Designing a minibinder for a flavodoxin-like domain

The target is a flavodoxin-like domain-containing protein from Intestinibaculum porci, and the sequence used here may be just one domain of it.

Target sequence: MSKTIVTYFSATGTTRRVAEKLAQEKQTDILEIKPVIPYTNEDINWQDNESRANREGRDQVEVAMEPLDIRDYDDIYVGFPIWWYTAPRIIFSFFKTHDFSNKTVHLFATSGGSSIQRAQQDLSKAFPQVKIVDAKRY

Starting binder, an 84-residue minibinder: GRYRMKEKNREKILAVIENFLRAARAGRYQDFDEQVNFEDMDDEDYEAYREESEEIFRKAVELGPSLKDEAEIRARAEELLELI

Modelled complex:
Amino acid sequence: MSKTIVTYFSATGTTRRVAEKLAQEKQTDILEIKPVIPYTNEDINWQDNESRANREGRDQVEVAMEPLDIRDYDDIYVGFPIWWYTAPRIIFSFFKTHDFSNKTVHLFATSGGSSIQRAQQDLSKAFPQVKIVDAKRY
Amino acid sequence: GRYRMKEKNREKILAVIENFLRAARAGRYQDFDEQVNFEDMDDEDYEAYREESEEIFRKAVELGPSLKDEAEIRARAEELLELI
Repeated sequence: MSKTIVTYFSATGTTRRVAEKLAQEKQTDILEIKPVIPYTNEDINWQDNESRANREGRDQVEVAMEPLDIRDYDDIYVGFPIWWYTAPRIIFSFFKTHDFSNKTVHLFATSGGSSIQRAQQDLSKAFPQVKIVDAKRY
Repeated sequence: GRYRMKEKNREKILAVIENFLRAARAGRYQDFDEQVNFEDMDDEDYEAYREESEEIFRKAVELGPSLKDEAEIRARAEELLELI
């Protein structure tokens, strides 16, 4: 019997709003993917080339995150905002530091207008062993 | 009584569109969804934006390289907002 959880990263709340609705619709548990050091407004200022978020993406930083316990779940929804056409680096950290063996992953994202397709491609390329079965933009 | 987006939400969306145009003007064609907090936006206003957002983004990428200054960015952003 399969168990489902919604997980998500959100810096300003847009993705959180979508994640909470999705978890309610599916009547699932929900857990936030949290960086050890939270993002500030200065950290996510895309117009500042040296902002934390821009540096992390450019340098492919491994972002430290608070560990999640997903051991008892078979279907994992993973949600995030689109940053520079792809997933924020903390999502790569989530896939790298947790065991997704025998789990099915569903991606979801929020964006100003770009698709989730490149994020799906990048994550599938980085983690070919993870069974990512679909991706949806909200 | 017809549907009308709340003014505060229109202002948030306008700022997002202006940022798309600035990025395109600078040659960076980027989407950085966390530029504006949509968490408190009601569902109807958010969905109205989401429905048009792909077209708005595409048009902003097309228009941005020709824009000269912040005044032109604002004017074109207001035009794009009318798609909603």

The site on the target includes a serine- and threonine-rich stretch from Ser10 to Thr15, aromatic loops bearing Trp46, Trp83, Trp84 and Tyr85, and a small-residue loop from Ser111 to Ser114. Arg16, Arg17, Lys21 and Arg137 supply positive charge. The binder meets this surface with two helices and the long loop between them.

All structures and binding effects here are computed estimates, untested by experiment. Each variant carries substitutions in the binder and is compared with the parent, the best design so far.

Does D33N/Y46L push predicted affinity up or down? Down, and the model cannot place the variant reliably. In the parent, loop residue Asp33 hydrogen bonds to the target's Thr110 and the backbone of Ser111 and Gly112, while Tyr46 in the second helix lies against target Arg17 and Tyr138. Losing either the charge or the ring could be responsible.

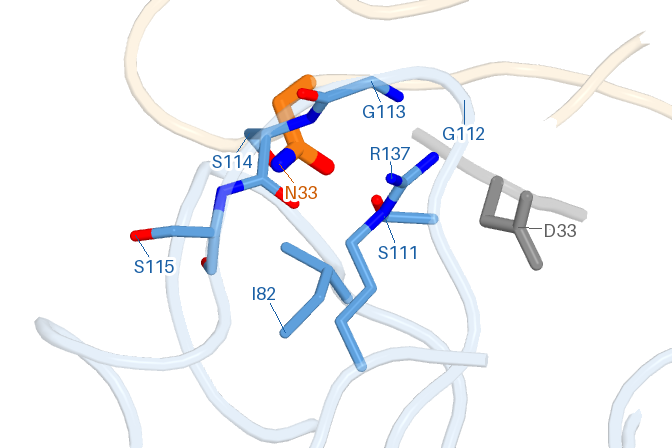
D33N overlaid on the parent's pose near target Ile82, Ser111 and Gly112, with the old side chain gray, the new one orange and target residues blue. Throughout, dashed lines are the polar contacts of just the one model drawn; the text goes by what most predictions agree on, which may be fewer bonds.

How does F20Q/E39Q stack up against the parent? Ahead in predicted binding, so it becomes the parent. In the first helix, Phe20 only rested against target Gly112, whereas Gln20 hydrogen bonds to its backbone, a plausible fit for an exposed glycine. In the loop, Gln39 trades a salt bridge with target Arg16 for a hydrogen bond.

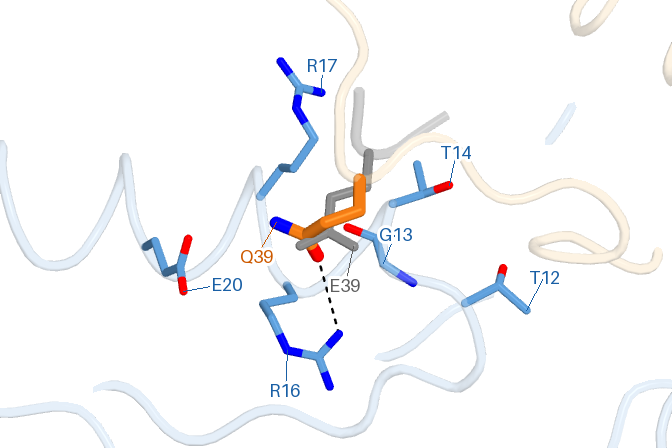
E39Q near target Gly13 and Arg16.

Should we consider E34D/D43N a downgrade? Yes, by prediction. The shorter Asp34 keeps the hydrogen bonds Glu34 makes throughout the target's Ser10 to Thr15 stretch. Asn43, in the second helix, reduces a salt bridge with target Arg17 to a hydrogen bond. The lost charge may matter, though the shortening could also contribute.

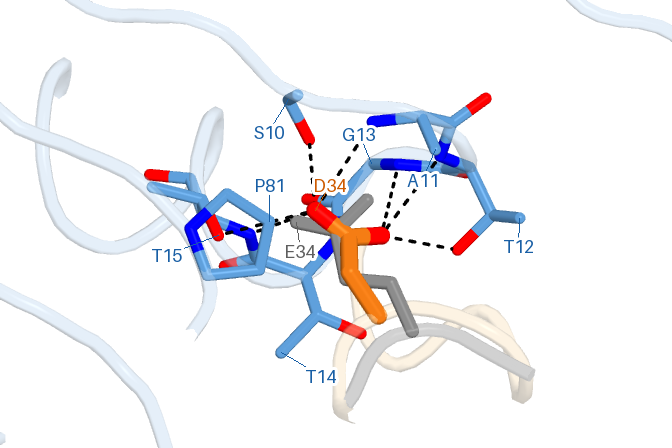
E34D amid target Ser10, Thr12, Thr14 and Thr15.

What happens to binding with Q20N/Q30M/E54A? It is predicted to weaken. Asn20 appears too short to keep the hydrogen bond to target Gly112, and Ala54 gives up the second helix's salt bridge to target Arg137. Met30 adds contact with target Trp46, apparently not enough to compensate.

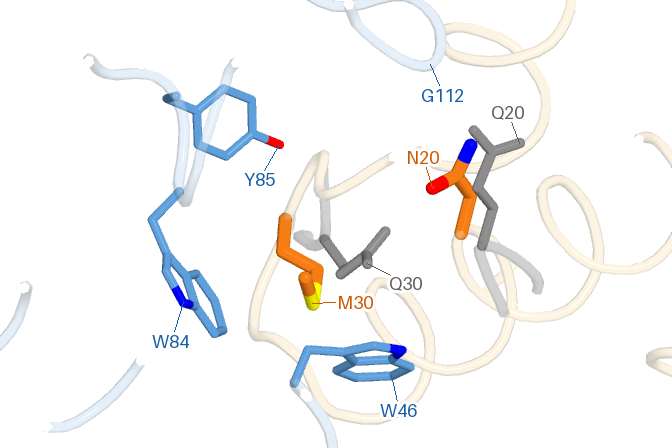
Q30M and Q20N with target Trp46, Trp84 and Gly112.

Does Y29L/Q30Y/Q39E compromise binding? No, the model favors it, and all three substitutions carry forward. Leu29 still leans on target Tyr85, Tyr30 moves its position's contact from target Trp84 to Trp46, and Glu39 restores the salt bridge to target Arg16. Aromatic packing and charge pairing are both plausible contributors.

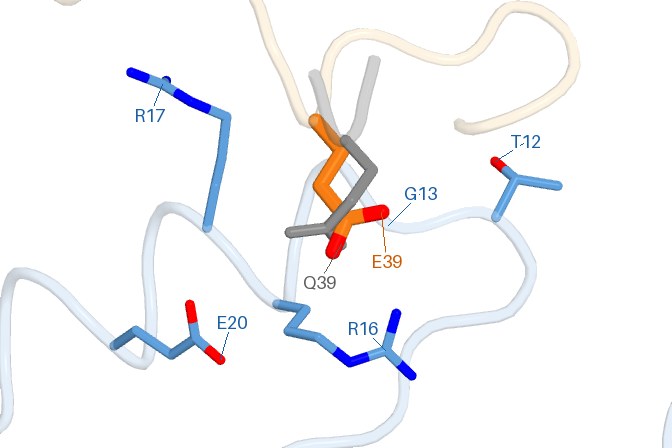
Q39E beside target Gly13 and Arg16.

Before we order D43S/R50W/S53G, does it hurt binding? Yes, severely in the prediction, which yields no dependable arrangement. These second-helix substitutions remove Asp43's salt bridges to target Arg17 and Lys21, Ser53's hydrogen bond to target Arg137, and the arginine lying against target Tyr138. Glycine may also loosen the helix.

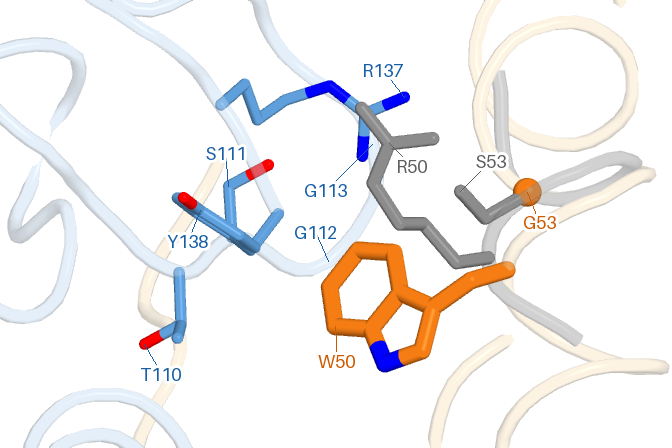
R50W and S53G near target Arg137 and Tyr138.

Which way does D31Q/E39D move affinity? Far down, the model suggests, leaving the binder's position uncertain. The parent's Asp31 pairs its backbone with target Trp84 and hydrogen bonds to target Ser114. Glutamine may be too long there, while aspartate at 39 may fall short of target Arg16.

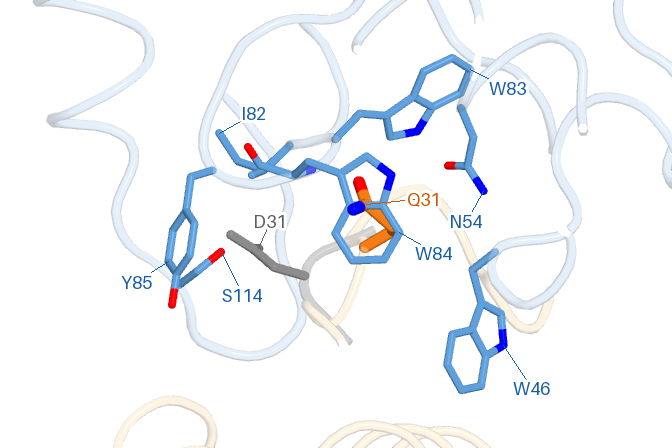
D31Q overlaid on the parent's pose near target Trp84, Tyr85 and Ser114.

Where does Q35E/E39Y/F57E stand against the parent? Far behind in predicted binding, without a convincing complex. In the parent, Gln35 hydrogen bonds to the backbone of target Ile44 and Trp46, Glu39 pairs with target Arg16, and Phe57 in the second helix covers target Gly113 and Ser114. All three change chemistry, so the cause stays open.

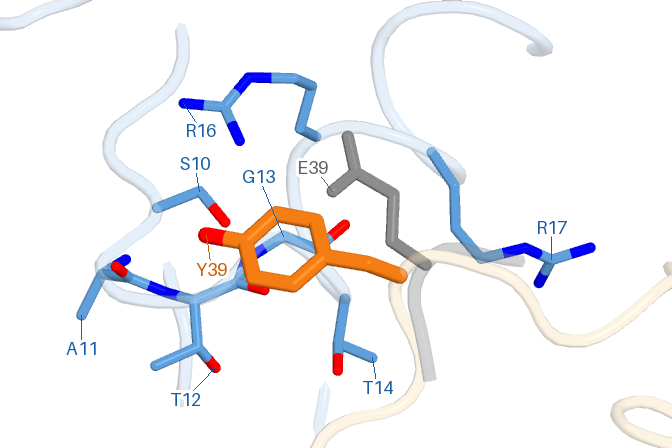
E39Y overlaid on the parent's pose near target Gly13 and Arg16.

Is E34P/E54A a step down? Yes, a large one by prediction, with no settled binding mode. Glu34 sits among the target's hydroxyls and backbone amides from Ser10 to Thr15, a natural nest for a carboxylate, and proline's side chain cannot form those bonds. Ala54 again removes the salt bridge to target Arg137.

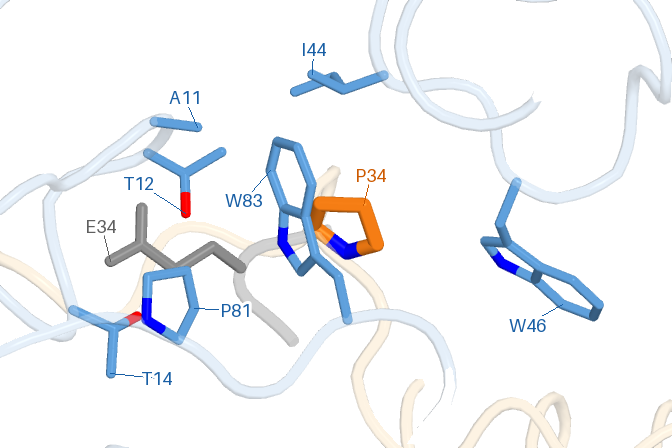
E34P near target Thr12, Thr14 and Pro81.

What if we go with A23I/F38L/E54D? Computed binding falls sharply. Ile23 still touches target Trp46 and Asp54 still pairs with target Arg137, while Leu38 keeps its packing on target Thr14 but loses a backbone hydrogen bond. The binder's Gln20, Leu29 and Tyr30 also lose contacts, hinting that the bulkier Ile23 shifts the fit.

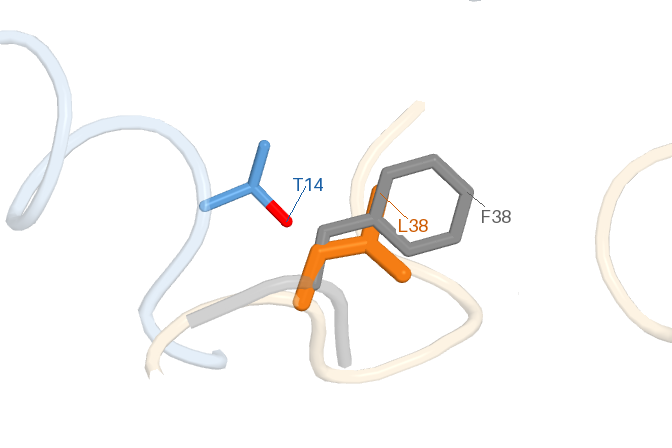
F38L against target Thr14.

Does Q20R/F32Q/F38L cost us binding? Yes, heavily, according to a model that no longer docks it with any certainty. The parent's Phe32 fills a hydrophobic pocket of target Ile44, Trp46, Ala53, Trp83 and Trp84, which should suit glutamine poorly. The parent's contacts from Gln20 and Phe38 are disturbed too, so Phe32 is only the leading suspect.

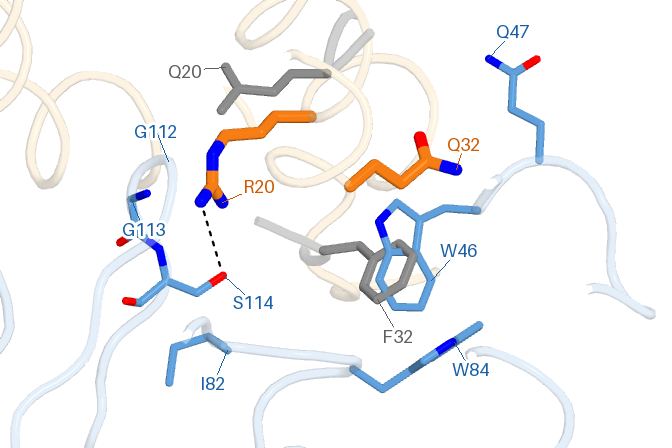
F32Q and Q20R near target Trp46, Trp84 and Gly112.

Would ordering R28Q/N37S mean giving up affinity? No, it is expected to help, and this becomes the parent. In the loop, Gln28 only grazes target Trp46, where arginine made a backbone hydrogen bond, and Ser37 keeps asparagine's contacts with target Thr12. Binder Phe57 gains contact with target Tyr85, but the contacts do not clearly explain the improvement.

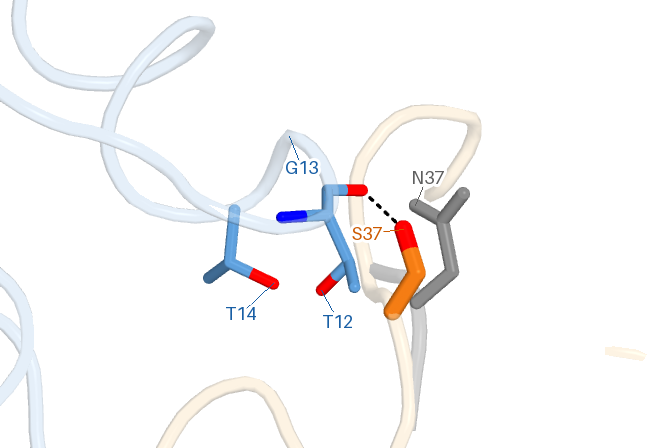
N37S beside target Thr12.

Does Y30F/R50E raise or lower affinity? It lowers it greatly in the model. Phe30 keeps target Trp46 and adds Trp84. Glu50 removes a like-charge pairing with target Arg137, which sounds attractive, but also loses the hydrogen bond to that residue's backbone. Farther away, binder Glu34 loses some backbone bonds, so the damage may spread beyond the substituted positions.

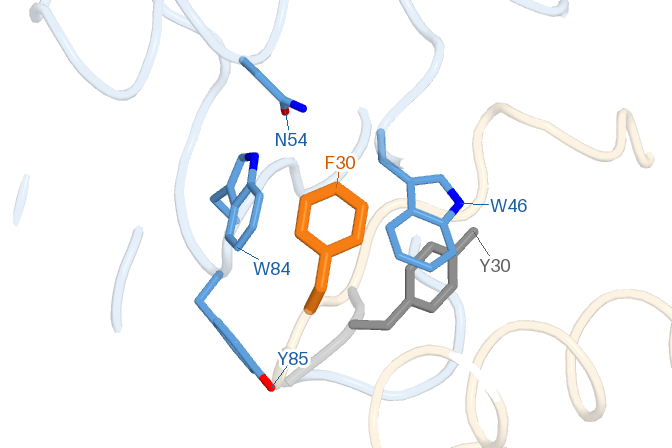
Y30F with target Trp46 and Trp84.

How does L29Q/Q35W compare with the parent? It trails in predicted binding. Gln29 stays against target Tyr85. Trp35 still contacts target Trp46 but loses glutamine's hydrogen bonds to the backbone there and at target Ile44, and the large ring may fit awkwardly.

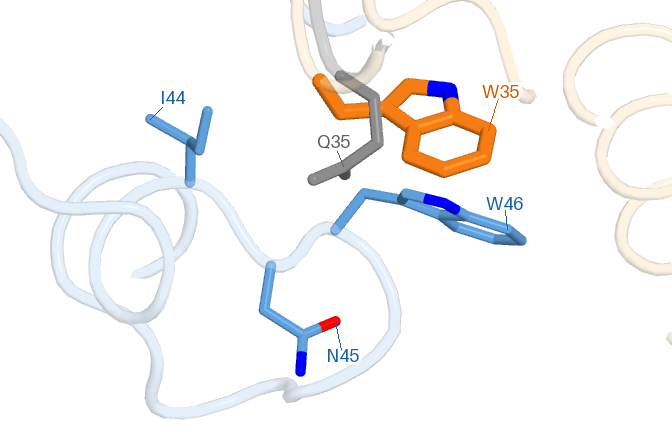
Q35W near target Ile44 and Trp46.

Should D31A/D33Q count as a downgrade? Yes, a steep one in the calculation. Ala31 loses the bonds to target Trp84 and Ser114. Gln33 reaches target Ser111 but gives up bonds to Ile82, Trp83 and Thr110. Binder Glu34 loosens as well, suggesting that the two aspartates help seat the loop.

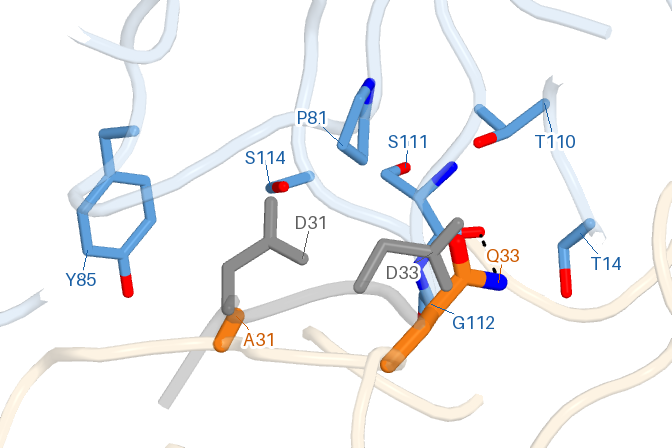
D33Q and D31A near target Thr110, Ser111 and Ser114.

What does L29E/Q35G do to binding? Very little, by prediction, and the parent stays. Glu29 hydrogen bonds to target Tyr85 in place of packing against it, while Gly35 has no lasting contact. Either Gln35's bonds are dispensable or gains elsewhere offset their loss.

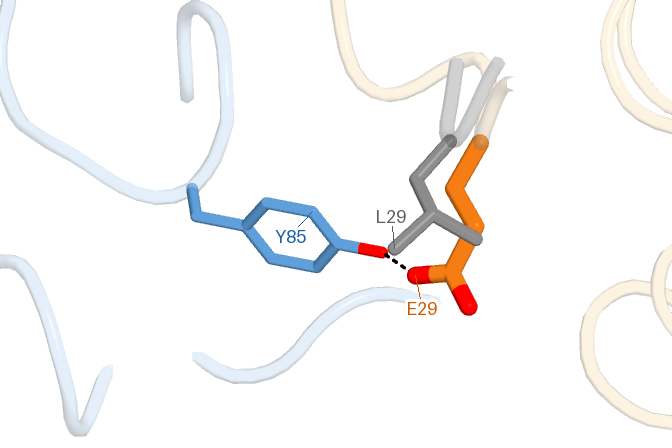
L29E beside target Tyr85.

Does D31W/F32V/D33M compromise the interaction? Yes, predicted binding drops. Trp31 takes over the target pocket that Phe32 filled, leaving Val32 just brushing target Trp46. Met33 touches target Ser111 and Gly112 without hydrogen bonding. Refilling the pocket apparently cannot make up for both aspartates' lost bonds.

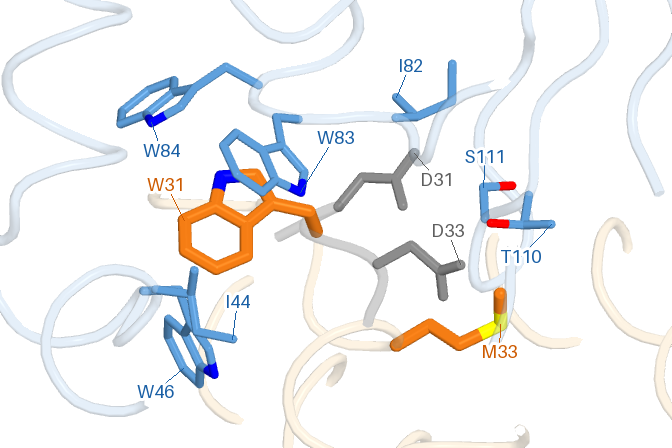
D31W and D33M with target Trp46, Trp83, Trp84 and Ser111.

If we order Y30F/F57K, should we expect binding to suffer? Yes, the model says so. Phe30 again touches target Trp46 and Trp84, while Lys57 gains a hydrogen bond to target Ser114 but loses contact with Tyr85. The missing ring may matter, although Y30F appears in both this setback and an earlier one.

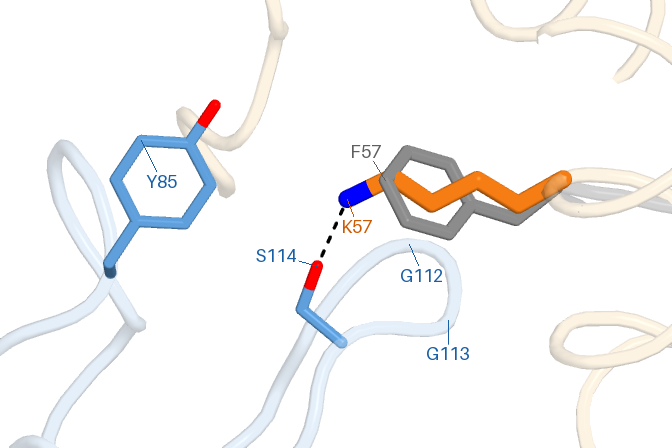
F57K near target Tyr85, Gly113 and Ser114.

Does A23L/L29Q/F38M send affinity up or down? Neither, it seems from the model, so the parent stays. Leu23 keeps contact with target Trp46, Gln29 makes a backbone hydrogen bond to target Tyr85, and Met38 preserves the bond to target Thr14 while adding one to Arg17. Tolerance of L29Q here points toward Trp35 as the earlier problem.

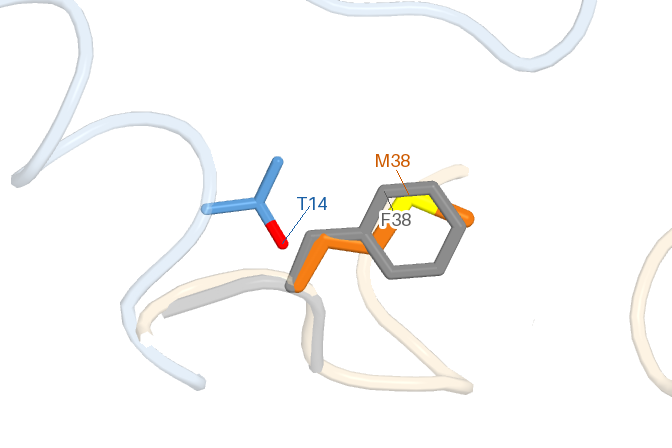
F38M against target Thr14.

The best design overall carries F20Q/R28Q/Y29L/Q30Y/N37S, with Glu39 restored. It is predicted to bind far better than the start, with a confidently modeled interface.

Final sequence: GRYRMKEKNREKILAVIENQLRAARAGQLYDFDEQVSFEDMDDEDYEAYREESEEIFRKAVELGPSLKDEAEIRARAEELLELI

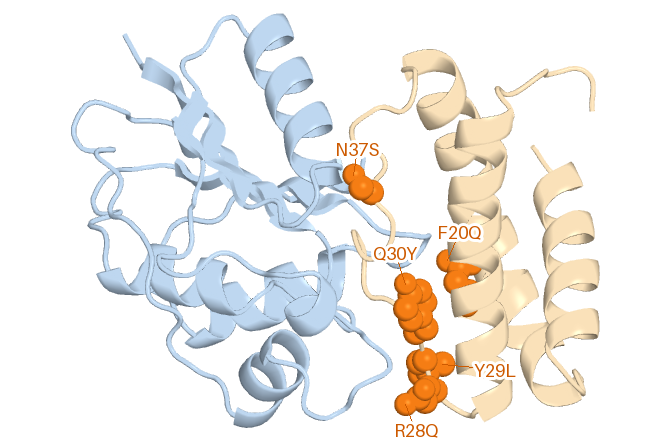
The final complex, with the target pale blue, the binder pale orange and side chains that differ from the start as orange spheres.

So what does this target want? Although no substitution is tested alone, the predictions favor a binder loop with acidic residues around an aromatic anchor. Asp31 and Asp33 hold it along the target's Ile82 to Tyr85 and Thr110 to Ser114 segments, Phe32 fills the tryptophan-lined pocket, and Glu34 occupies the Ser10 to Thr15 nest.

Around that core, the predictions favor binder Glu39, Asp43 and Glu54 opposite the target's positive charges, and Gln20 reaching target Gly112. They also favor rings at binder positions 30, 46 and 57, against target Trp46, Tyr138 and Tyr85 respectively. Binder position 29 accepts varied chemistry, while 23, 35 and 38 tolerate some substitutions.

The predictions argue against altering binder residues 31 to 34, stripping the acidic side chains, or replacing Arg50 merely because it lies near another arginine.